Side-chain changes in a minibinder against a DUF1330 protein

The target is a DUF1330 domain-containing protein from Mycobacteriaceae. Its site brings together the N-terminal loop, the short helix that follows it, and a helical stretch from much later in the chain.

Target sequence: MSSSLGPTAEQFGALAARPADAPVVMVNLLKFKTPGGLESYRRYGLEVAPHLERVGATVRYAGTAPAYVIGDGERPWWDAILIVEYPTPQAFIDMVSTPEYAKVHEHRAAGLDRGDLIATSAWSLADS

Starting binder, 64 residues: SPPLAGMTEAQQRSFLRSFNALARGYRELKAAGELTPDEERYMLEYLEAIREILAYFGVELKID

Predicted complex (target, then binder):
């Protein structure tokens, strides 16, 4: 079942309730439509850049061609991963809640069969 | 819902500001005939999500 490309109120509220002064690192797991989905997503990537800059967000990593090294199944369901850090949960909420962003979002929606967006917090394994 | 119960008044005010800005933009673009179906769906989905969040706190809002 394809997921919604927008949040539920419960999901959005949970994001907003995270610690207000801590960064949120968003994991995007992306499955592109064929044909043409990657091209549409690249257009979104170009047009979203000023919005990311406006709210202080940083692309930390972008990867493609996933393959299991450990795991069950034949292939991961997603084609690409994009990891973006927002300085606060509110920074993300502000970006996505503007009419200007809505104009660029249509290229994201046009490019994806599925796009999971997962909020995470930094975890230091070295400080144990 | 437990996640909504944890929201502060400052976060609630921030959602209200976001709703008002997005609703104003929606109304202006719709009146100008400048919304694609995908843009309209996007804006209405976010407006409804924020409306539900604020309704949990007793704030009733309209999109139009």
């Amino acid at each position: 079942m394809s997921s919604s490309l927008g949040p539920t109120a419960e999901q959005f509220g949970a994001l907003a309730a995270r610690p207000a002064d801590a960064p949120v690192v968003m994991v995007n797991l992306l499955k592109f439509k064929t044909p043409g989905g990657l091209e549409s997503y690249r257009r979104y990537g170009l047009e979203v850049a000023p919005h990311l800059e406006r709210v202080g967000a940083t692309v930390r990593y972008a990867g493609t061609a996933p393959a299991y090294v450990i795991g069950d199944g034949e292939r991961p369901w997603w084609d690409a991963i994009l990891i973006v850090e927002y300085p606060t949960p509110q920074a993300f909420i502000d970006m996505v809640s503007t009419p200007e962003y809505a104009k660029v979002h249509e290229h994201r929606a046009a490019g994806l069969d599925r796009g999971d967006l997962i909020a995470t917090s930094a975890w230091s394994l070295a400080d144990s | 819902s437990p996640p909504l119960a944890g929201m502060t008044e400052a976060q609630q005010r921030s959602f209200l500001r976001s709703f008002n800005a997005l609703a104003r933009g929606y109304r202006e673009l719709k009146a100008a005939g400048e919304l694609t179906p995908d843009e309209e769906r996007y804006m209405l989905e976010y407006l409804e999500a924020i409306r539900e969040i604020l309704a949990y706190f007793g704030v009733e809002l309209k999109i139009d």

Every structure and every effect on binding here is a prediction model's estimate, presumably reasonable but never measured.

At the start, binder Phe15, Tyr46, Ile50 and Ile53 gather around target Phe12. The binder's opening loop lies along target Gly13, Ala14 and Ala17, while the beginning of its second helix meets the region from Pro99 to Glu106. Each candidate is made from the best design so far, called the parent.

Candidate 1 is I53M, in the second helix. Per the model, binding moves downward relative to the parent. Binder Ile53 rests against target Ala9, Phe12 and Gly13, whereas the methionine variant cannot be placed reliably. A compact, branched side chain may suit this surface better than a flexible one. Ile53 stays.

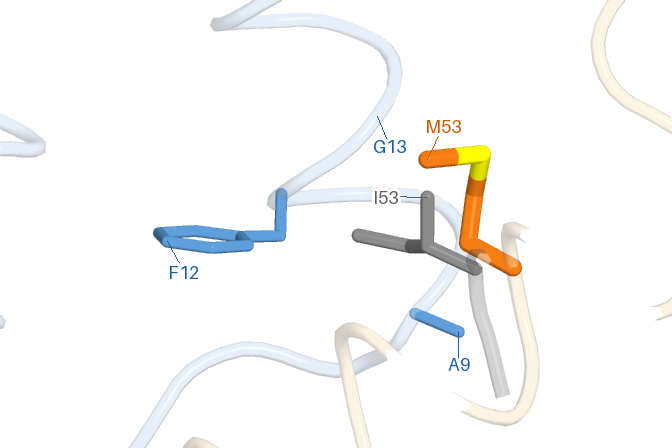
Binder change I53M beside target Ala9, Phe12 and Gly13, with the old side chain gray, the new one orange and target residues blue. Only one of the repeated predictions is pictured each time, with dashes for its possible hydrogen bonds; only those that persist from model to model count as bonds in the text.

Candidate 2 combines L22D in the first helix with A49W in the second. The predicted verdict is much worse binding. In the parent, Leu22 lies against target Ser97, Thr98 and Pro99, and Ala49 just grazes target Pro7, Thr8, Ala9 and Phe12. The variant has no trustworthy pose. Putting a charge into a hydrophobic contact could be costly, as could crowding in a tryptophan, but the effects cannot be separated. Neither change is kept.

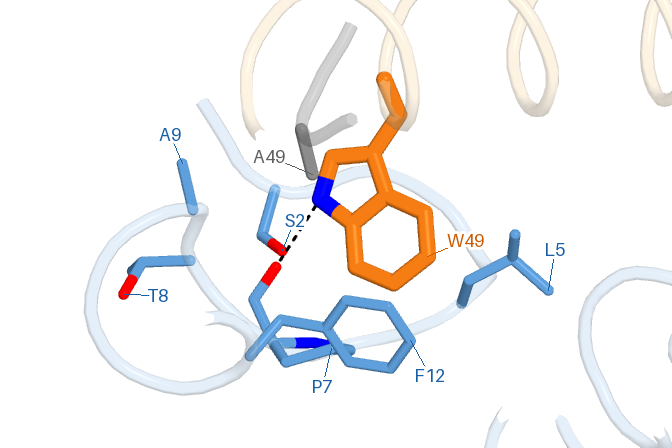
A49W with target Ser2, Leu5, Pro7, Thr8, Ala9 and Phe12.

Candidate 3 carries F15L in the first helix, and predicted binding rises sharply. Binder Phe15 contacts target Phe12, Ala16 and Ile93, and leucine keeps Ala16 and Ile93 in this pose. Elsewhere, binder Ser18 gains a hydrogen bond to target Gln90, and binder Ala49 settles against target Ala9. The smaller side chain plausibly lets both helices seat better. This becomes the parent.

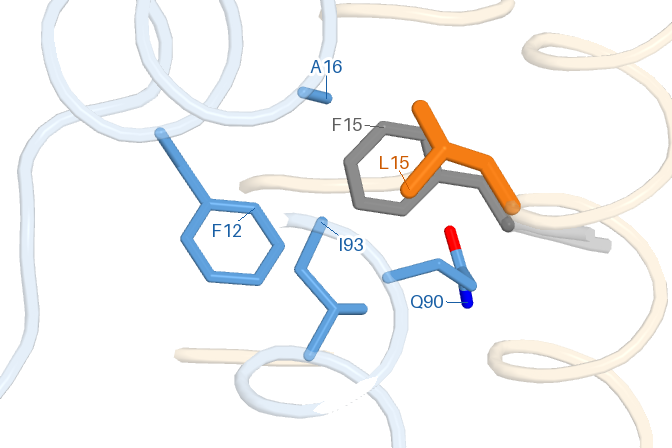
F15L with target Phe12, Ala16, Gln90 and Ile93.

Candidate 4, L4Y in the opening loop, has higher computed affinity than the parent. Leucine meets only target Gly13, while tyrosine also reaches Glu10. Binder Pro3 picks up target Glu10 too, although binder Leu15 leaves target Ala16. The broad ring probably covers more of the target helix, where glycine leaves the backbone exposed. L4Y is carried forward.

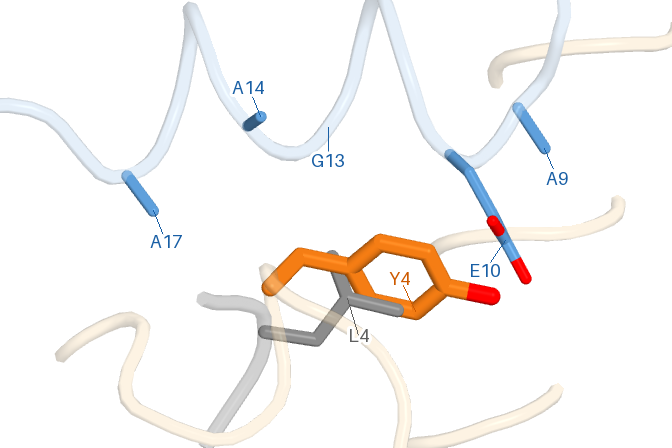
L4Y along target Ala9, Glu10, Gly13, Ala14 and Ala17.

Candidate 5 is G25R, in the first helix. In the model, binding moves down from the parent. Glycine hardly reaches target Pro99. Arginine lies against it, but binder Leu22 loses target Thr98. A proline ring offers no partner for the charge, and the added bulk may disturb neighboring packing. Gly25 stays.

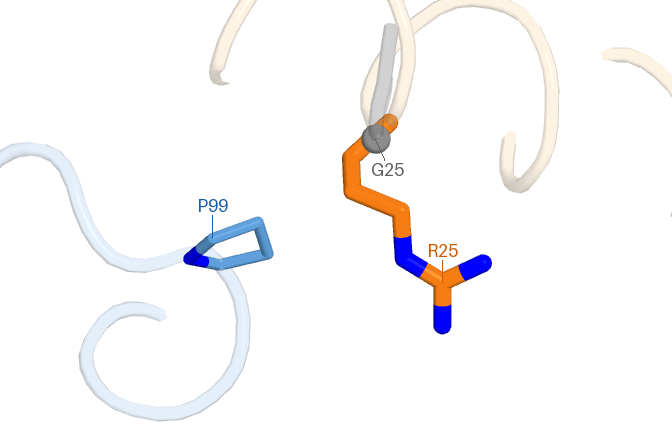
G25R next to target Pro99.

Candidate 6 pairs Q11Y and S18Y in the first helix. The computed verdict is a large loss of binding. In the parent, Gln11 hydrogen bonds to the backbone of target Ala16 and Arg18, and Ser18 to target Gln90. The model finds no dependable placement for the variant. Bulky rings probably cannot reproduce those bonds, though either change could be responsible. Both are dropped.

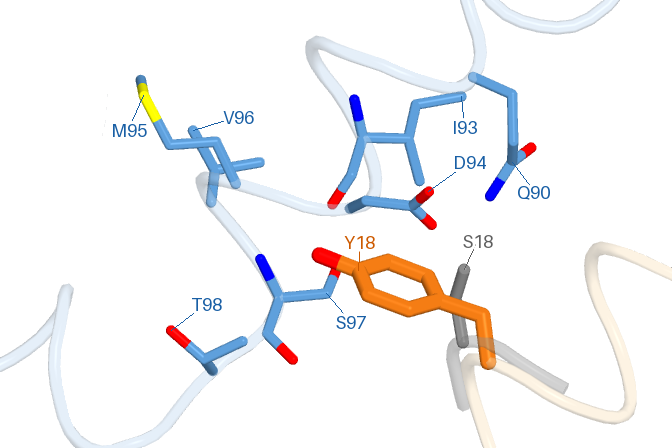
S18Y, with the variant laid onto the parent's pose, near target Gln90 and Ile93 through Thr98.

Candidate 7 carries L15M, and predicted binding stays level. Binder Leu15 touches target Ile93 in this parent, and methionine extends to target Phe12 and Ala16 as well. Binder Thr36 also gains a hydrogen bond to target Glu106. The added contacts bring no net benefit, suggesting that either aliphatic side chain serves here. Leu15 is retained.

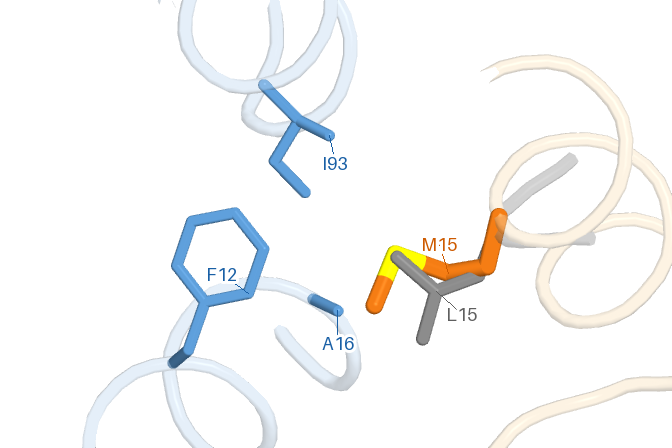
L15M with target Phe12, Ala16 and Ile93.

Candidate 8, S14N in the first helix, has a modelled affinity similar to the parent's. Serine and asparagine both lie against target Gln90, and no other contact shifts. These small polar residues appear interchangeable here. Ser14 stays.

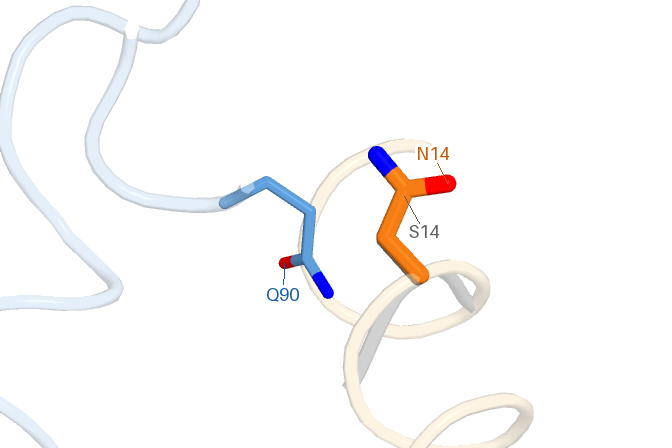
S14N beside target Gln90.

Candidate 9 is I53M again, now on a parent containing F15L and L4Y. Per the model, binding moves downward. Methionine keeps target Phe12 and Gly13 but gives up isoleucine's contact with Ala9. Binder Tyr4 also loses target Glu10, and binder Leu22 loses target Thr98. The same result in both backgrounds suggests that shape matters here beyond hydrophobicity. The parent stands.

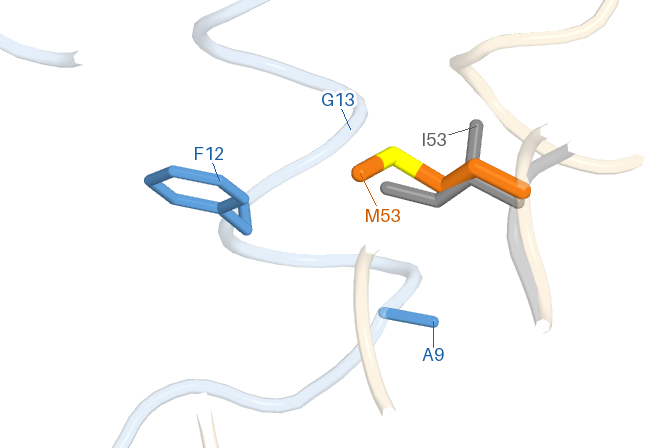
I53M against target Ala9, Phe12 and Gly13.

Candidate 10 is Y46W, in the middle of the second helix. The predicted verdict is worsened binding. Both rings contact target Pro7, Phe12 and Val96, and binder Leu15 gains target Phe12, so the contacts do not explain the loss. The larger indole may simply fit less comfortably. Tyr46 stays.

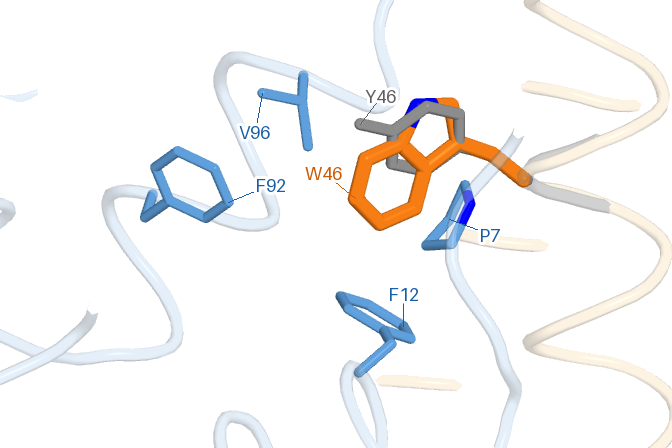
Y46W among target Pro7, Phe12, Phe92 and Val96.

Candidate 11 carries D38T, near the start of the second helix, and predicted binding rises. Binder Asp38 sits against target Glu106, putting negative charges close together. Threonine keeps the contact without the charge. Binder Thr36 now hydrogen bonds to that glutamate, and binder Arg41 bonds to the backbone of target Ser3 and leans on target Leu5. Relief of repulsion likely lets this end of the helix settle. This is the new parent.

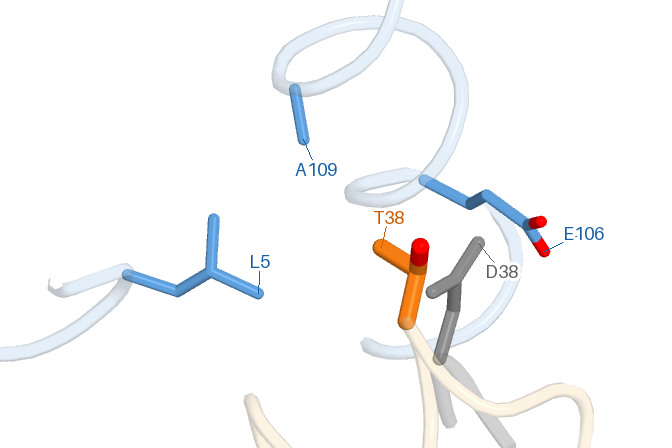
D38T with target Leu5, Glu106 and Ala109.

Candidate 12, A49L, has about the same computed affinity as the parent. Alanine only brushes target Pro7, Thr8 and Ala9, while leucine engages them fully and adds Phe12. The backbone of binder Ser14 gains a hydrogen bond to target Gln90, and binder Ser18 bonds to target Asp94. However, the binder's newly gained Thr36 and Arg41 interactions disappear, so gains and losses may cancel. Ala49 is retained.

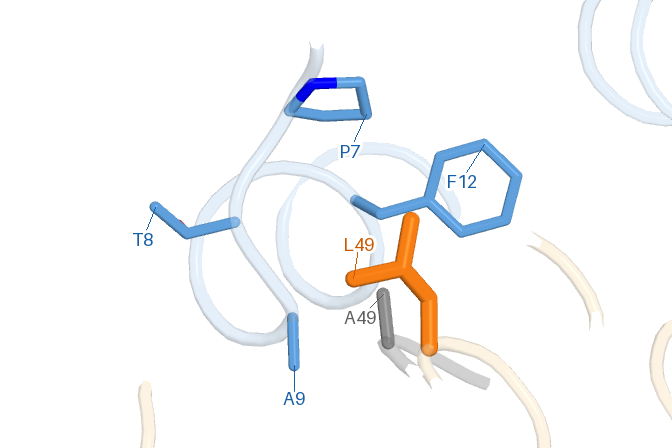
A49L facing target Pro7, Thr8, Ala9 and Phe12.

Candidate 13 is M7H, in the opening loop. Modelled binding moves downward from the parent. Methionine covers target Ala16 and Ala17, whereas histidine touches Gly13 and Ala17 and hydrogen bonds to the Gly13 backbone. Meanwhile, binder Gln11, Ser14 and Leu15 lose their contacts with target Arg18, Gln90 and Ile93, respectively. The new bond apparently does not repay a looser first helix. Met7 stays.

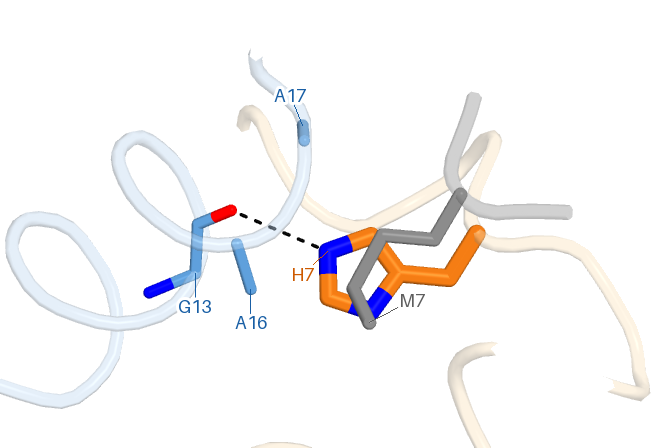
M7H with target Gly13, Ala16 and Ala17.

Candidate 14 combines L29K in the first helix with I50M in the second. The predicted verdict is improved binding. Binder position 29 stays peripheral, skimming target Lys103 as leucine and Pro99 as lysine. Binder Met50 contacts target Phe12, as isoleucine does. Binder Tyr4 gains target Ala9 and binder Glu39 gains target Ala102, while binder Leu15 loses target Ile93. Methionine may adapt better to the ring, or lysine may suit the rim, but neither is tested alone. Both are carried forward.

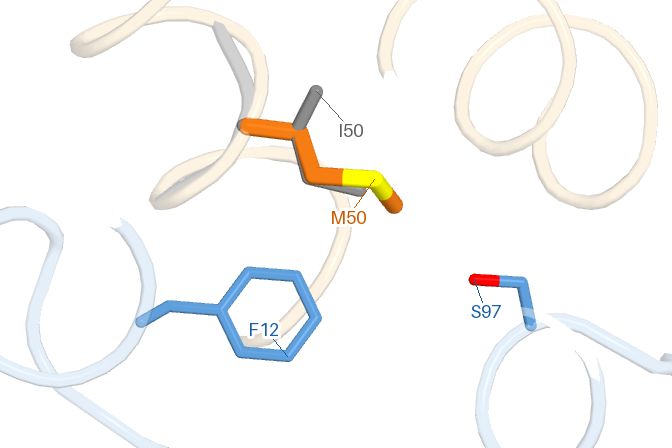
I50M with target Phe12 and Ser97.

Candidate 15 carries A49E, and predicted binding drops. Glutamate presses against target Pro7, Thr8 and Ala9, which alanine scarcely reaches. Binder Ser18 gains a hydrogen bond to target Asp94, but binder Tyr4, Leu15 and Thr36 lose packing against target Ala9, Phe12 and Glu106, respectively. Since leucine is tolerated here, charge is a likelier cause than size. Ala49 stays.

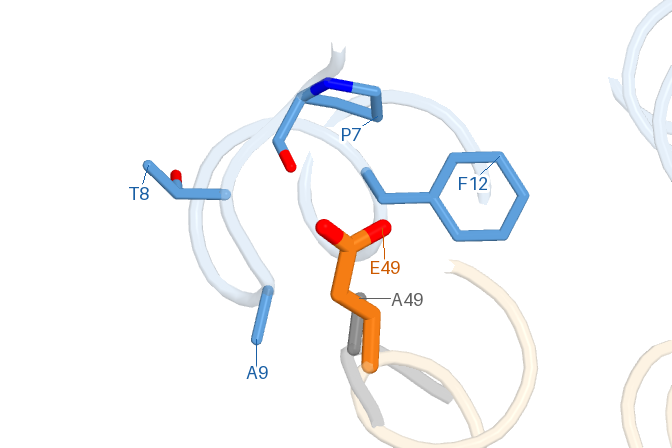
A49E facing target Pro7, Thr8, Ala9 and Phe12.

Candidate 16, S14L with S18Y, has lower computed affinity than the parent. Binder Leu14 keeps serine's contact with target Gln90. Binder Tyr18 gives up the hydrogen bond to that glutamine and lies across target Ile93, Asp94 and Ser97. Both candidates containing S18Y fare poorly, which hints that the small hydrogen-bonding residue matters, although each has a second change. The serines stay.

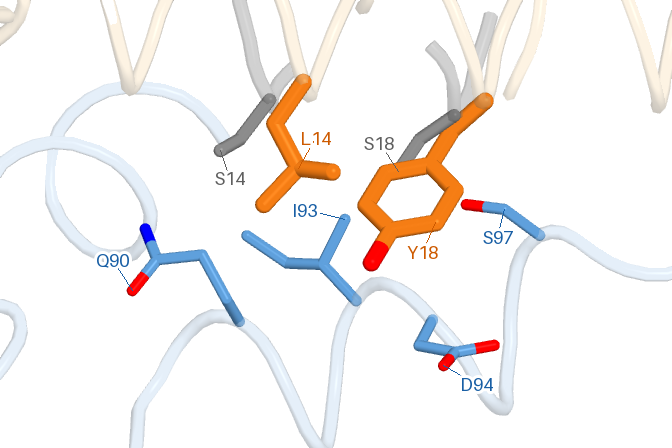
S18Y and S14L with target Gln90, Ile93, Asp94 and Ser97.

Candidate 17 is L22Y. Per the model, binding moves down relative to the parent. Leucine here touches target Ser97, and tyrosine spreads to Thr98 and Pro99 as well. Binder Tyr42 gains target Leu5, but binder Leu15 loses the contact with target Phe12 that it has in this parent. The ring may gain surface at the expense of central packing. Leu22 is retained.

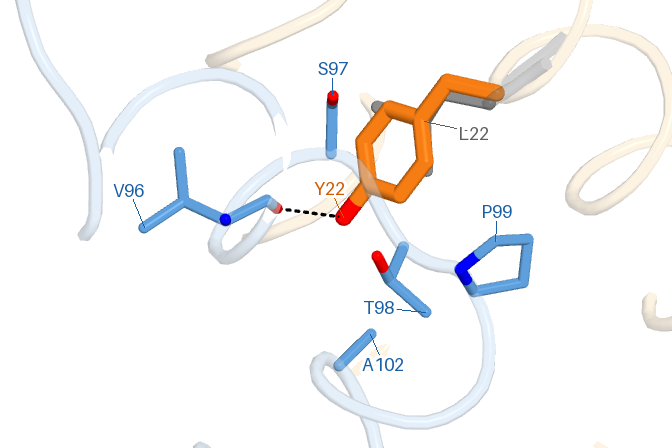
L22Y near target Val96, Ser97, Thr98, Pro99 and Ala102.

Candidate 18 pairs Y4F with I53F. The computed verdict is weaker binding. Binder Tyr4 covers target Ala9, Glu10 and Gly13, whereas phenylalanine shifts to Gly13 and Ala17. Binder Phe53 keeps target Phe12 and Gly13 but, like methionine there, loses Ala9. Binder Pro3 leaves target Glu10 and Ala14, and binder Gln11 trades its bond to target Ala16 for contact with Ala20, though binder Leu15 gains target Ala16 and Ile93. The opening loop seems displaced, and either change could be the cause. Neither is kept.

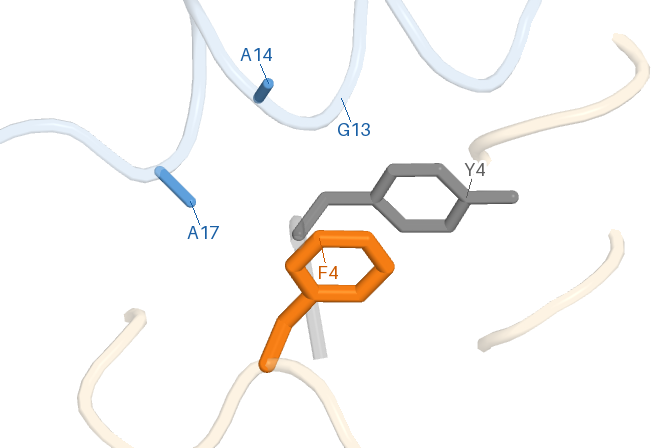
Y4F, with the old binder laid onto the new pose, beside target Gly13, Ala14 and Ala17.

The best design overall is candidate 14, which carries L4Y, F15L, L29K, D38T and I50M. Its predicted binding is far better than the start's, and its interface is modelled with confidence.

Final sequence: SPPYAGMTEAQQRSLLRSFNALARGYREKKAAGELTPTEERYMLEYLEAMREILAYFGVELKID

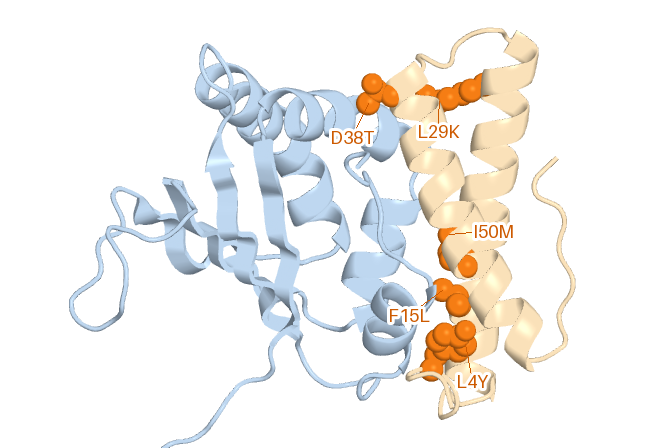
The whole final complex, with the target pale blue, the binder pale orange and side chains that differ from the start as orange spheres.

The predictions favor a closely fitted hydrophobic cluster around target Phe12. On the binder, that means leucine or methionine over phenylalanine at 15, tyrosine over tryptophan at 46, and isoleucine at 53. Methionine at 50 completes the cluster, though it is supported only together with lysine at 29. In the binder's opening loop, the model prefers tyrosine at 4 and methionine at 7, lying over the target's alanine-rich first helix.

Around that center, the favored design keeps binder Gln11 and Ser18 for hydrogen bonds, Leu22 for packing, and a neutral threonine at 38 opposite target Glu106. Binder Arg41 and Glu45 bond to the backbone of the target's N-terminal loop, and binder Tyr42 and Met43 sit against target Ala102 and its neighbors, although these positions are not varied.

The predictions argue against negative charge at binder positions 38 and 49, histidine at 7, methionine at 53, tyrosine at 22 and arginine at 25. Larger side chains often touch more of this target without improving predicted binding, so a new contact needs to be weighed against what it disturbs elsewhere.